Client: Which surface does my nanobody cover on this HTH domain-containing protein from Fulvitalea axinellae?

Target: MNIVKYIERLEYMDSLIRRAATGTPESFAQKVGLSRSALMEYLKALKALGAPIEYDNYIKTYRYVKAGKMKLEFEFSEKDATVNEKKINEKMAVQ

Starting binder: EVQLVESGGGLVQAGGSLRLSCVASGIDIEYRELAWYRQPPGNERDWVATIYKSFTSYADSVKGRFTVSRDNAKNTLYLQMNSLEPEDTATYYCWDDQNGIWGQGTLVTVSS

Computed backbone of the complex, before any changes:
Amino acid sequence: MNIVKYIERLEYMDSLIRRAATGTPESFAQKVGLSRSALMEYLKALKALGAPIEYDNYIKTYRYVKAGKMKLEFEFSEKDATVNEKKINEKMAVQ
Amino acid sequence: EVQLVESGGGLVQAGGSLRLSCVASGIDIEYRELAWYRQPPGNERDWVATIYKSFTSYADSVKGRFTVSRDNAKNTLYLQMNSLEPEDTATYYCWDDQNGIWGQGTLVTVSS
């Protein structure tokens, strides 16, 4: 439960930053359910991971300064898992 | 076409409760960034609450008194408002943050 909400918070933060719709640090923190200090730690971590986040004082928002987004998803093939497929086939054919 | 239709506003005494509804069409609300805003008479629209999947957040002024929720089967967003105060008097709007679409609003008046 908590990790799901943590991920969903990050997804919402990414969406707001991408759309330049966060508002001030105080407004952004409120929207994402964080204290201002916790927000700053999240932003620091995102920047360390390579997100090009800057605060624009003129329009009073965080934004990405390069086009892009955070993408967190699982991706699976329609094929069966192959980790042990070769070993399984070798056992059945050779013994 | 995306449409949001708010309802449930009305006149209520201070200390009372009211439940607002926002029926959505043209979108599946389960995966949308949805919010409630309110516009007090003569003032700007203020953010009230957000829901995204299971994540929710609230403005400090309503925290502990208001609860945002949704019923995915009815494609409906709710705002449960408890312990209402005269300062809660406003037109309440449903907002699809991802599409930038407002509903028409529903008026809530809290009398002393």

Consultant: A mostly helical patch, including target Glu8, Glu11, Tyr12, Ser15, Arg19 and Gln30 to Val32. All structures and outcomes here are computed predictions, not laboratory measurements. Substitutions are always in the binder, and numbering is sequential along each chain. The best design so far is the parent sequence.

Client: Characterise arginine 32 to glutamate, serine 54 to threonine and glutamine 98 to glutamate. Only Ser54 contacts the target, hydrogen-bonding to its Glu8.

Consultant: Essentially unchanged predicted binding. Thr54 keeps those bonds, Glu98 grazes target Arg19, and binder Asp60 stops resting against target Gln30.

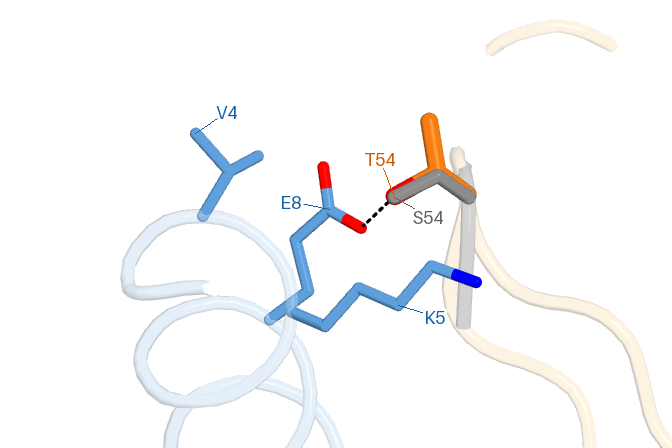
Serine 54 (gray) to threonine (orange), with target Val4, Lys5 and Glu8 (blue). Here and below, any dashes link polar atoms that lie close in one sampled model; the text goes by what most predictions agree on, which may be fewer bonds.

Client: Would threonine 50 to histidine, tyrosine 52 to asparagine and tyrosine 58 to aspartate make a stronger or weaker candidate? In CDR2, Thr50 meets target Tyr12, Tyr52 meets target Glu8 and Glu11, and Tyr58 brushes target Gln30.

Consultant: Much weaker, the prediction suggests, with no reliable placement. Losing Tyr52's ring and its hydrogen bond to target Glu11 may contribute.

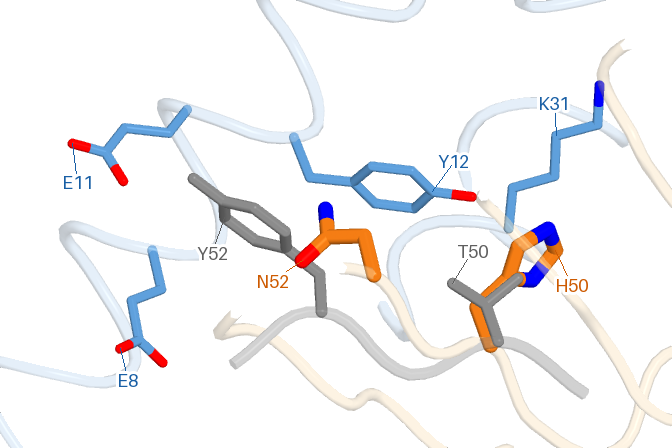
Tyrosine 52 to asparagine and threonine 50 to histidine, with target Glu8, Glu11 and Tyr12.

Client: Does serine 54 to threonine alone, at target Glu8, reduce binding?

Consultant: No, predicted binding holds. Both backbone and side-chain hydrogen bonds persist, probably because threonine retains a hydroxyl.

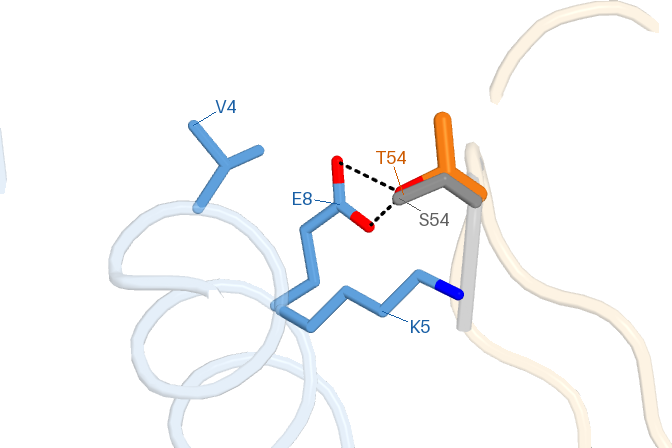
Serine 54 to threonine, with target Val4, Lys5 and Glu8.

Client: Characterise alanine 59 to tyrosine. The alanine skims target Gln30.

Consultant: Little predicted change. Tyr59 lies against that glutamine while binder Asp60 loses its contacts there, apparently an even trade.

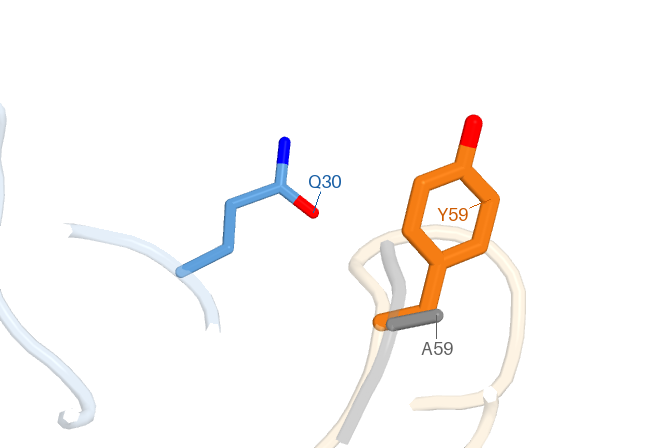
Alanine 59 to tyrosine, with target Gln30.

Client: Stronger or weaker with tyrosine 52 to isoleucine, serine 54 to threonine and aspartate 97 to glycine? The first two meet the target's glutamates; Asp97, in CDR3, salt-bridges target Arg19.

Consultant: Far weaker as modelled, without a dependable pose. Threonine is tolerated alone, so suspicion falls on the lost ring or salt bridge.

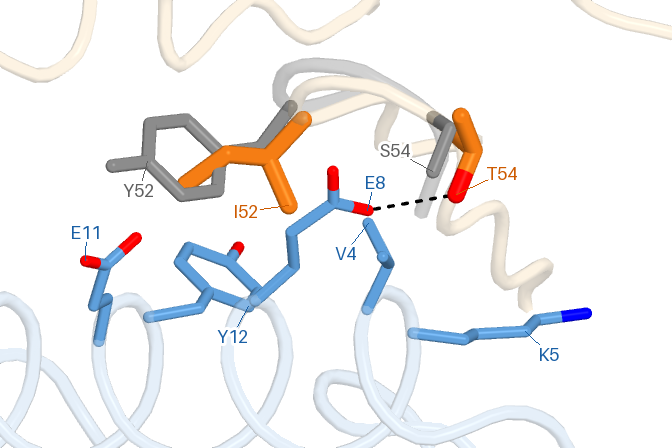
Serine 54 to threonine and tyrosine 52 to isoleucine, with target Glu8 and Glu11.

Client: Do tyrosine 52 to arginine and phenylalanine 55 to asparagine reduce binding? Tyr52 covers those glutamates, and Phe55 sits against target Arg9, Tyr12 and Val32.

Consultant: Yes, predicted binding falls sharply, and the placement is uncertain. Polar replacements probably cannot reproduce the two rings' packing.

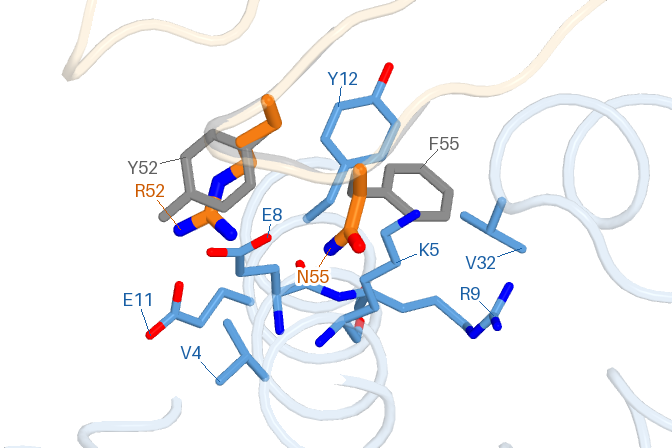
Tyrosine 52 to arginine and phenylalanine 55 to asparagine, overlaid on the parent's pose, with target Glu11, Tyr12 and Val32.

Client: Characterise tyrosine 31 to aspartate with asparagine 99 to serine. Neither original residue steadily touches the target.

Consultant: Impaired predicted binding, with no trustworthy pose. The contacts don't explain it.

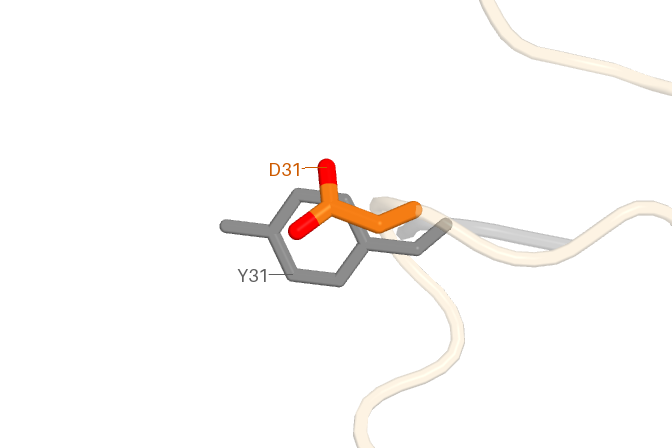
Tyrosine 31 to aspartate, with no target residue nearby.

Client: Stronger or weaker with only glutamine 98 to glutamate? The glutamine has no lasting contact.

Consultant: Weaker, by prediction. Glu98 has none either, so the cause is unclear.

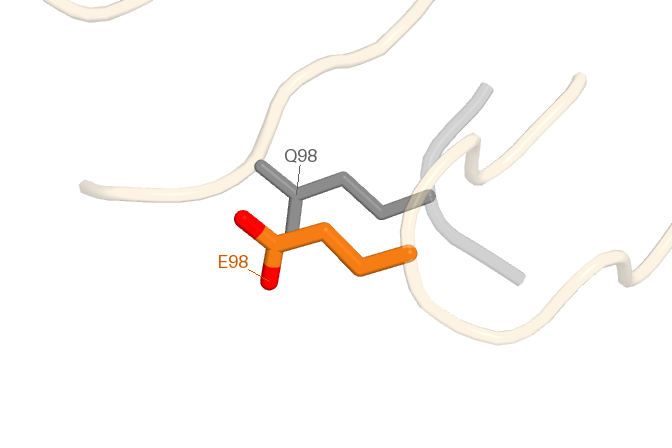
Glutamine 98 to glutamate, with no target residue nearby.

Client: Does phenylalanine 55 to tyrosine, against target Arg9, Tyr12 and Val32, reduce binding?

Consultant: Yes, a large drop is predicted, with no convincing placement. Only a hydroxyl is added, suggesting a snug, largely nonpolar spot that cannot accommodate it.

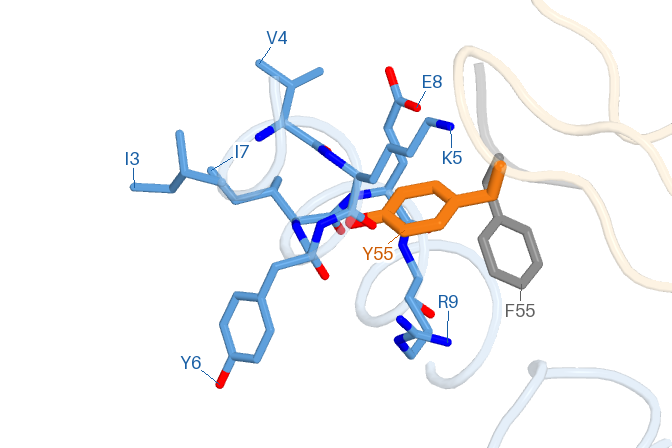
Phenylalanine 55 to tyrosine, overlaid on the parent's pose, with target Ile3 through Arg9.

Client: Characterise glutamate 33 to alanine. This CDR1 glutamate touches the target's Tyr12, hydrogen-bonds to its Ser15 and salt-bridges its Arg19.

Consultant: Predicted binding is about the same. Ala33 keeps only the tyrosine contact. Perhaps the polar bonds merely repay the cost of stripping water from glutamate.

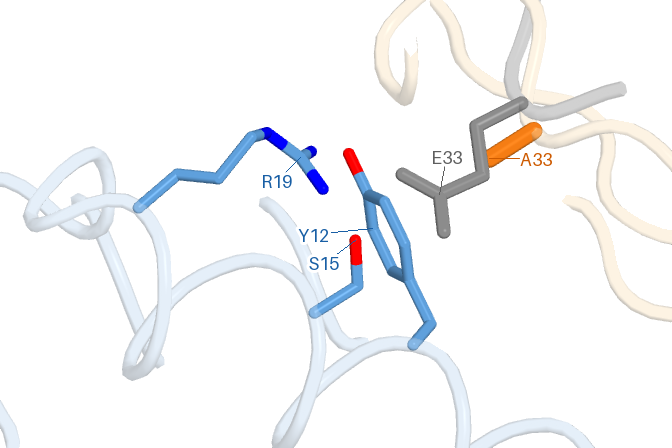
Glutamate 33 to alanine, with target Tyr12, Ser15 and Arg19.

Client: From those same glutamate contacts, is glutamate 33 to methionine stronger or weaker?

Consultant: Stronger, the prediction suggests, and this becomes the parent sequence. Met33 lies across target Glu11, Tyr12 and Ser15. Its long, flexible, nonpolar chain probably covers helix surface that alanine cannot reach.

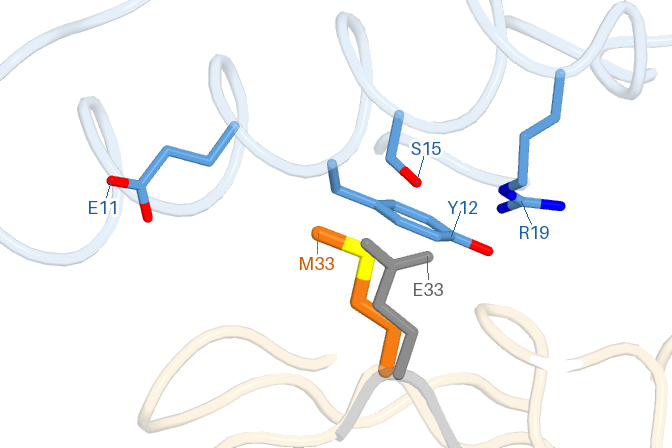
Glutamate 33 to methionine, with target Glu11, Tyr12 and Ser15.

Client: Does glutamine 98 to aspartate reduce binding? The glutamine now brushes target Ser15 and Arg19.

Consultant: No, modelled binding holds. Those touches vanish, as does one between binder Ser54 and target Lys5, so they seem dispensable.

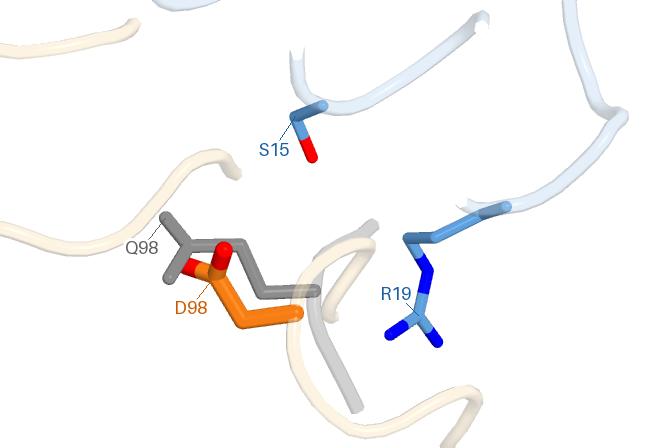
Glutamine 98 to aspartate, with target Ser15 and Arg19.

Client: Characterise a round combining tyrosine 31 to aspartate, serine 54 to threonine and glutamine 98 to glutamate. Only Ser54 has firm contacts, with target Lys5 and Glu8.

Consultant: Improved predicted binding, and all three join the parent sequence. Thr54 keeps the glutamate bonds but leaves the lysine, while Asp31 and Glu98 lack steady partners. The contacts don't explain the gain, and none of the three shows a benefit in earlier rounds.

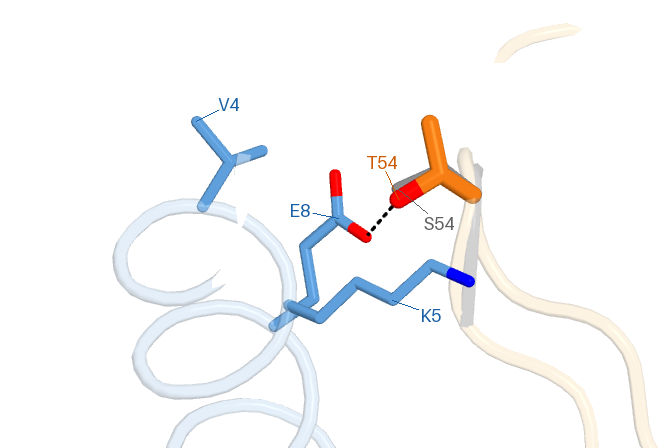
Serine 54 to threonine, with target Val4, Lys5 and Glu8.

Client: Stronger or weaker with aspartate 28 to threonine? The aspartate makes no stable contact.

Consultant: Neither; it is predicted to be equivalent, probably because Thr28 also stays off the target.

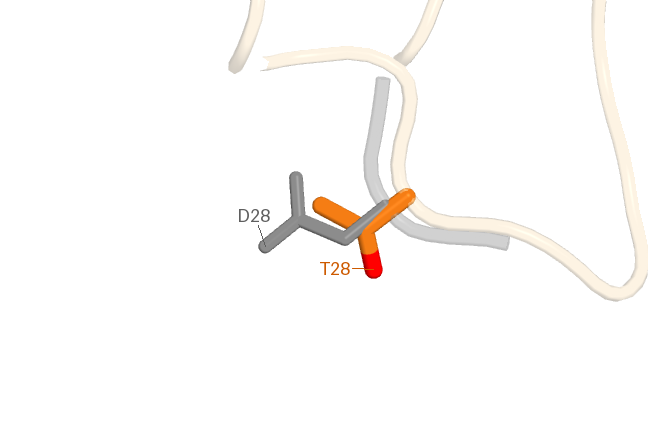
Aspartate 28 to threonine, with no target residue nearby.

Client: Do methionine 33 to aspartate, threonine 54 to arginine and glutamate 98 to phenylalanine reduce binding? Met33 spans target Glu11, Tyr12 and Ser15, Thr54 bonds to target Glu8, and Glu98 is unpaired.

Consultant: Yes, severely in the prediction, leaving no credible pose. Lost methionine packing and the missing hydroxyl are plausible causes that this round cannot separate.

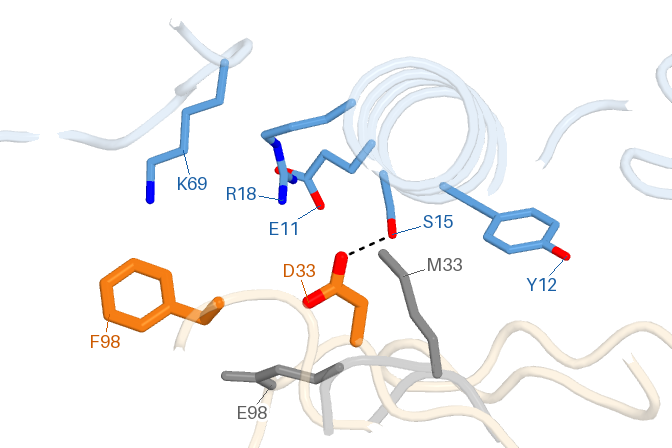
Methionine 33 to aspartate and glutamate 98 to phenylalanine, with target Glu11, Tyr12, Ser15 and Arg18.

Client: Characterise arginine 32 to glutamate with asparagine 99 to lysine. Neither original residue has a steady target partner.

Consultant: Improved binding is predicted, and both enter the parent sequence. Neither engages the target, but binder Glu98 now hydrogen-bonds to target Ser15 and salt-bridges target Arg18. The new charges may act indirectly by repositioning CDR3.

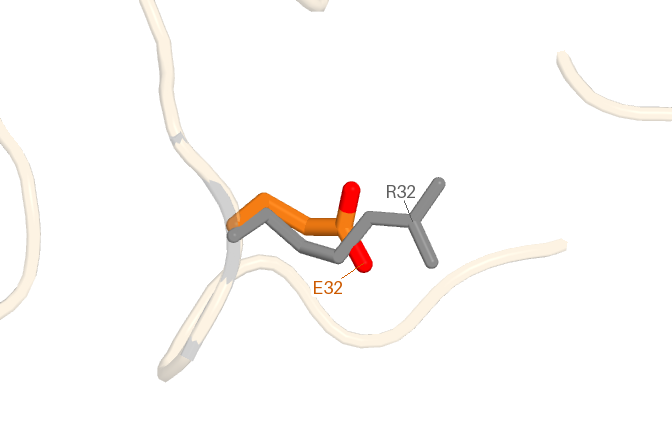
Arginine 32 to glutamate, with no target residue nearby.

Client: Stronger or weaker with lysine 53 to histidine and glutamate 98 to aspartate? Lys53 touches target Glu8 and salt-bridges target Glu11; Glu98 engages target Ser15, Arg18 and Arg19.

Consultant: Much weaker, as computed. Both salt bridges disappear. His53 still touches target Glu8, and Asp98 only grazes target Ser15 and Arg19, although binder Asp97 gains a bond to that serine. Aspartate may be too short to reach target Arg18.

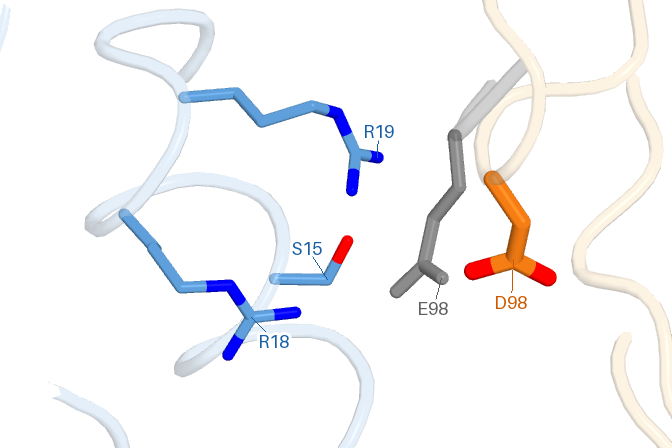
Glutamate 98 to aspartate, with target Ser15, Arg18 and Arg19.

Client: Do methionine 33 to isoleucine, threonine 50 to serine and threonine 54 to asparagine reduce binding? Met33 covers target Glu11, Tyr12 and Ser15; the threonines hydrogen-bond to target Tyr12 and Glu8, respectively.

Consultant: Yes, predicted binding drops. Ser50 preserves its contacts, but Ile33 reaches only target Tyr12. Asn54 touches target Lys5 and loses the side-chain bond to target Glu8, and binder Lys53 loses its salt bridge. Any of these losses could contribute.

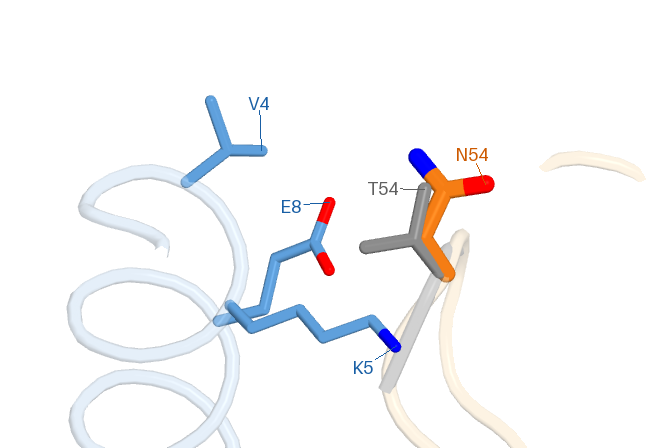
Threonine 54 to asparagine, with target Val4, Lys5 and Glu8.

Client: Characterise lysine 53 to asparagine. The lysine touches target Glu8 and pairs with target Glu11.

Consultant: Roughly unchanged predicted binding, so the parent sequence stays. Asn53 keeps the packing without the salt bridge. That bridge seems expendable, which points toward Asp98 in the histidine round, though His53 itself could be harmful.

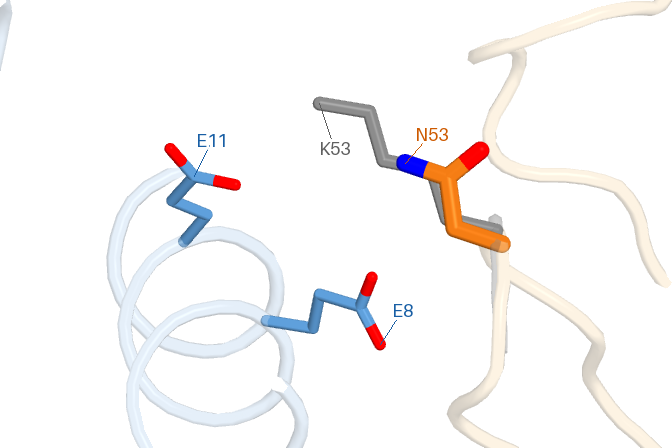
Lysine 53 to asparagine, with target Glu8 and Glu11.

Client: Which design comes out best?

Consultant: The one carrying Asp31, Glu32, Met33, Thr54, Glu98 and Lys99: EVQLVESGGGLVQAGGSLRLSCVASGIDIEDEMLAWYRQPPGNERDWVATIYKTFTSYADSVKGRFTVSRDNAKNTLYLQMNSLEPEDTATYYCWDDEKGIWGQGTLVTVSS

It is predicted to bind far better than the starting design, with a confidently modelled interface.

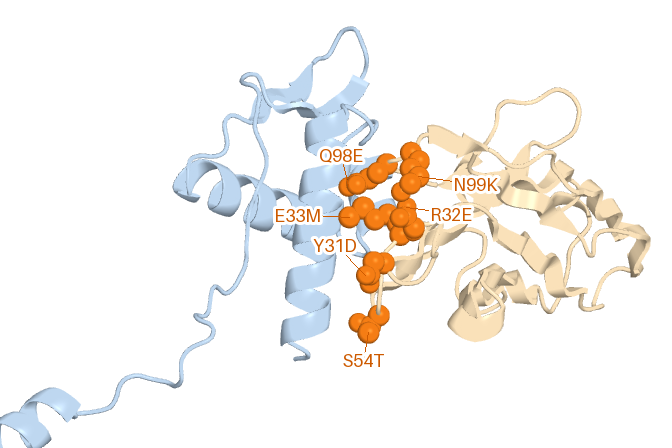
The final complex, target pale blue and binder pale orange, with substituted side chains as orange spheres.

Client: What does this target want from a binder?

Consultant: The predictions favor nonpolar packing around target Tyr12, from phenylalanine at binder position 55 and methionine at 33. Alongside, they favor keeping Tyr52 against target Glu8 and Glu11, and serine or threonine at 54. Binder Trp47, Ser57 and Asp60 hold target Gln30 and Lys31, though no round varies them.

For target Arg19 and Arg18, they favor an acidic CDR3 with Asp97 and Glu98. The glutamate depends on context, forming its salt bridge only once binder Glu32 and Lys99 are present.

They argue against tyrosine at binder position 55 and, less certainly because those substitutions come in groups, against removing the ring at 52 or shortening Glu98 once it is paired.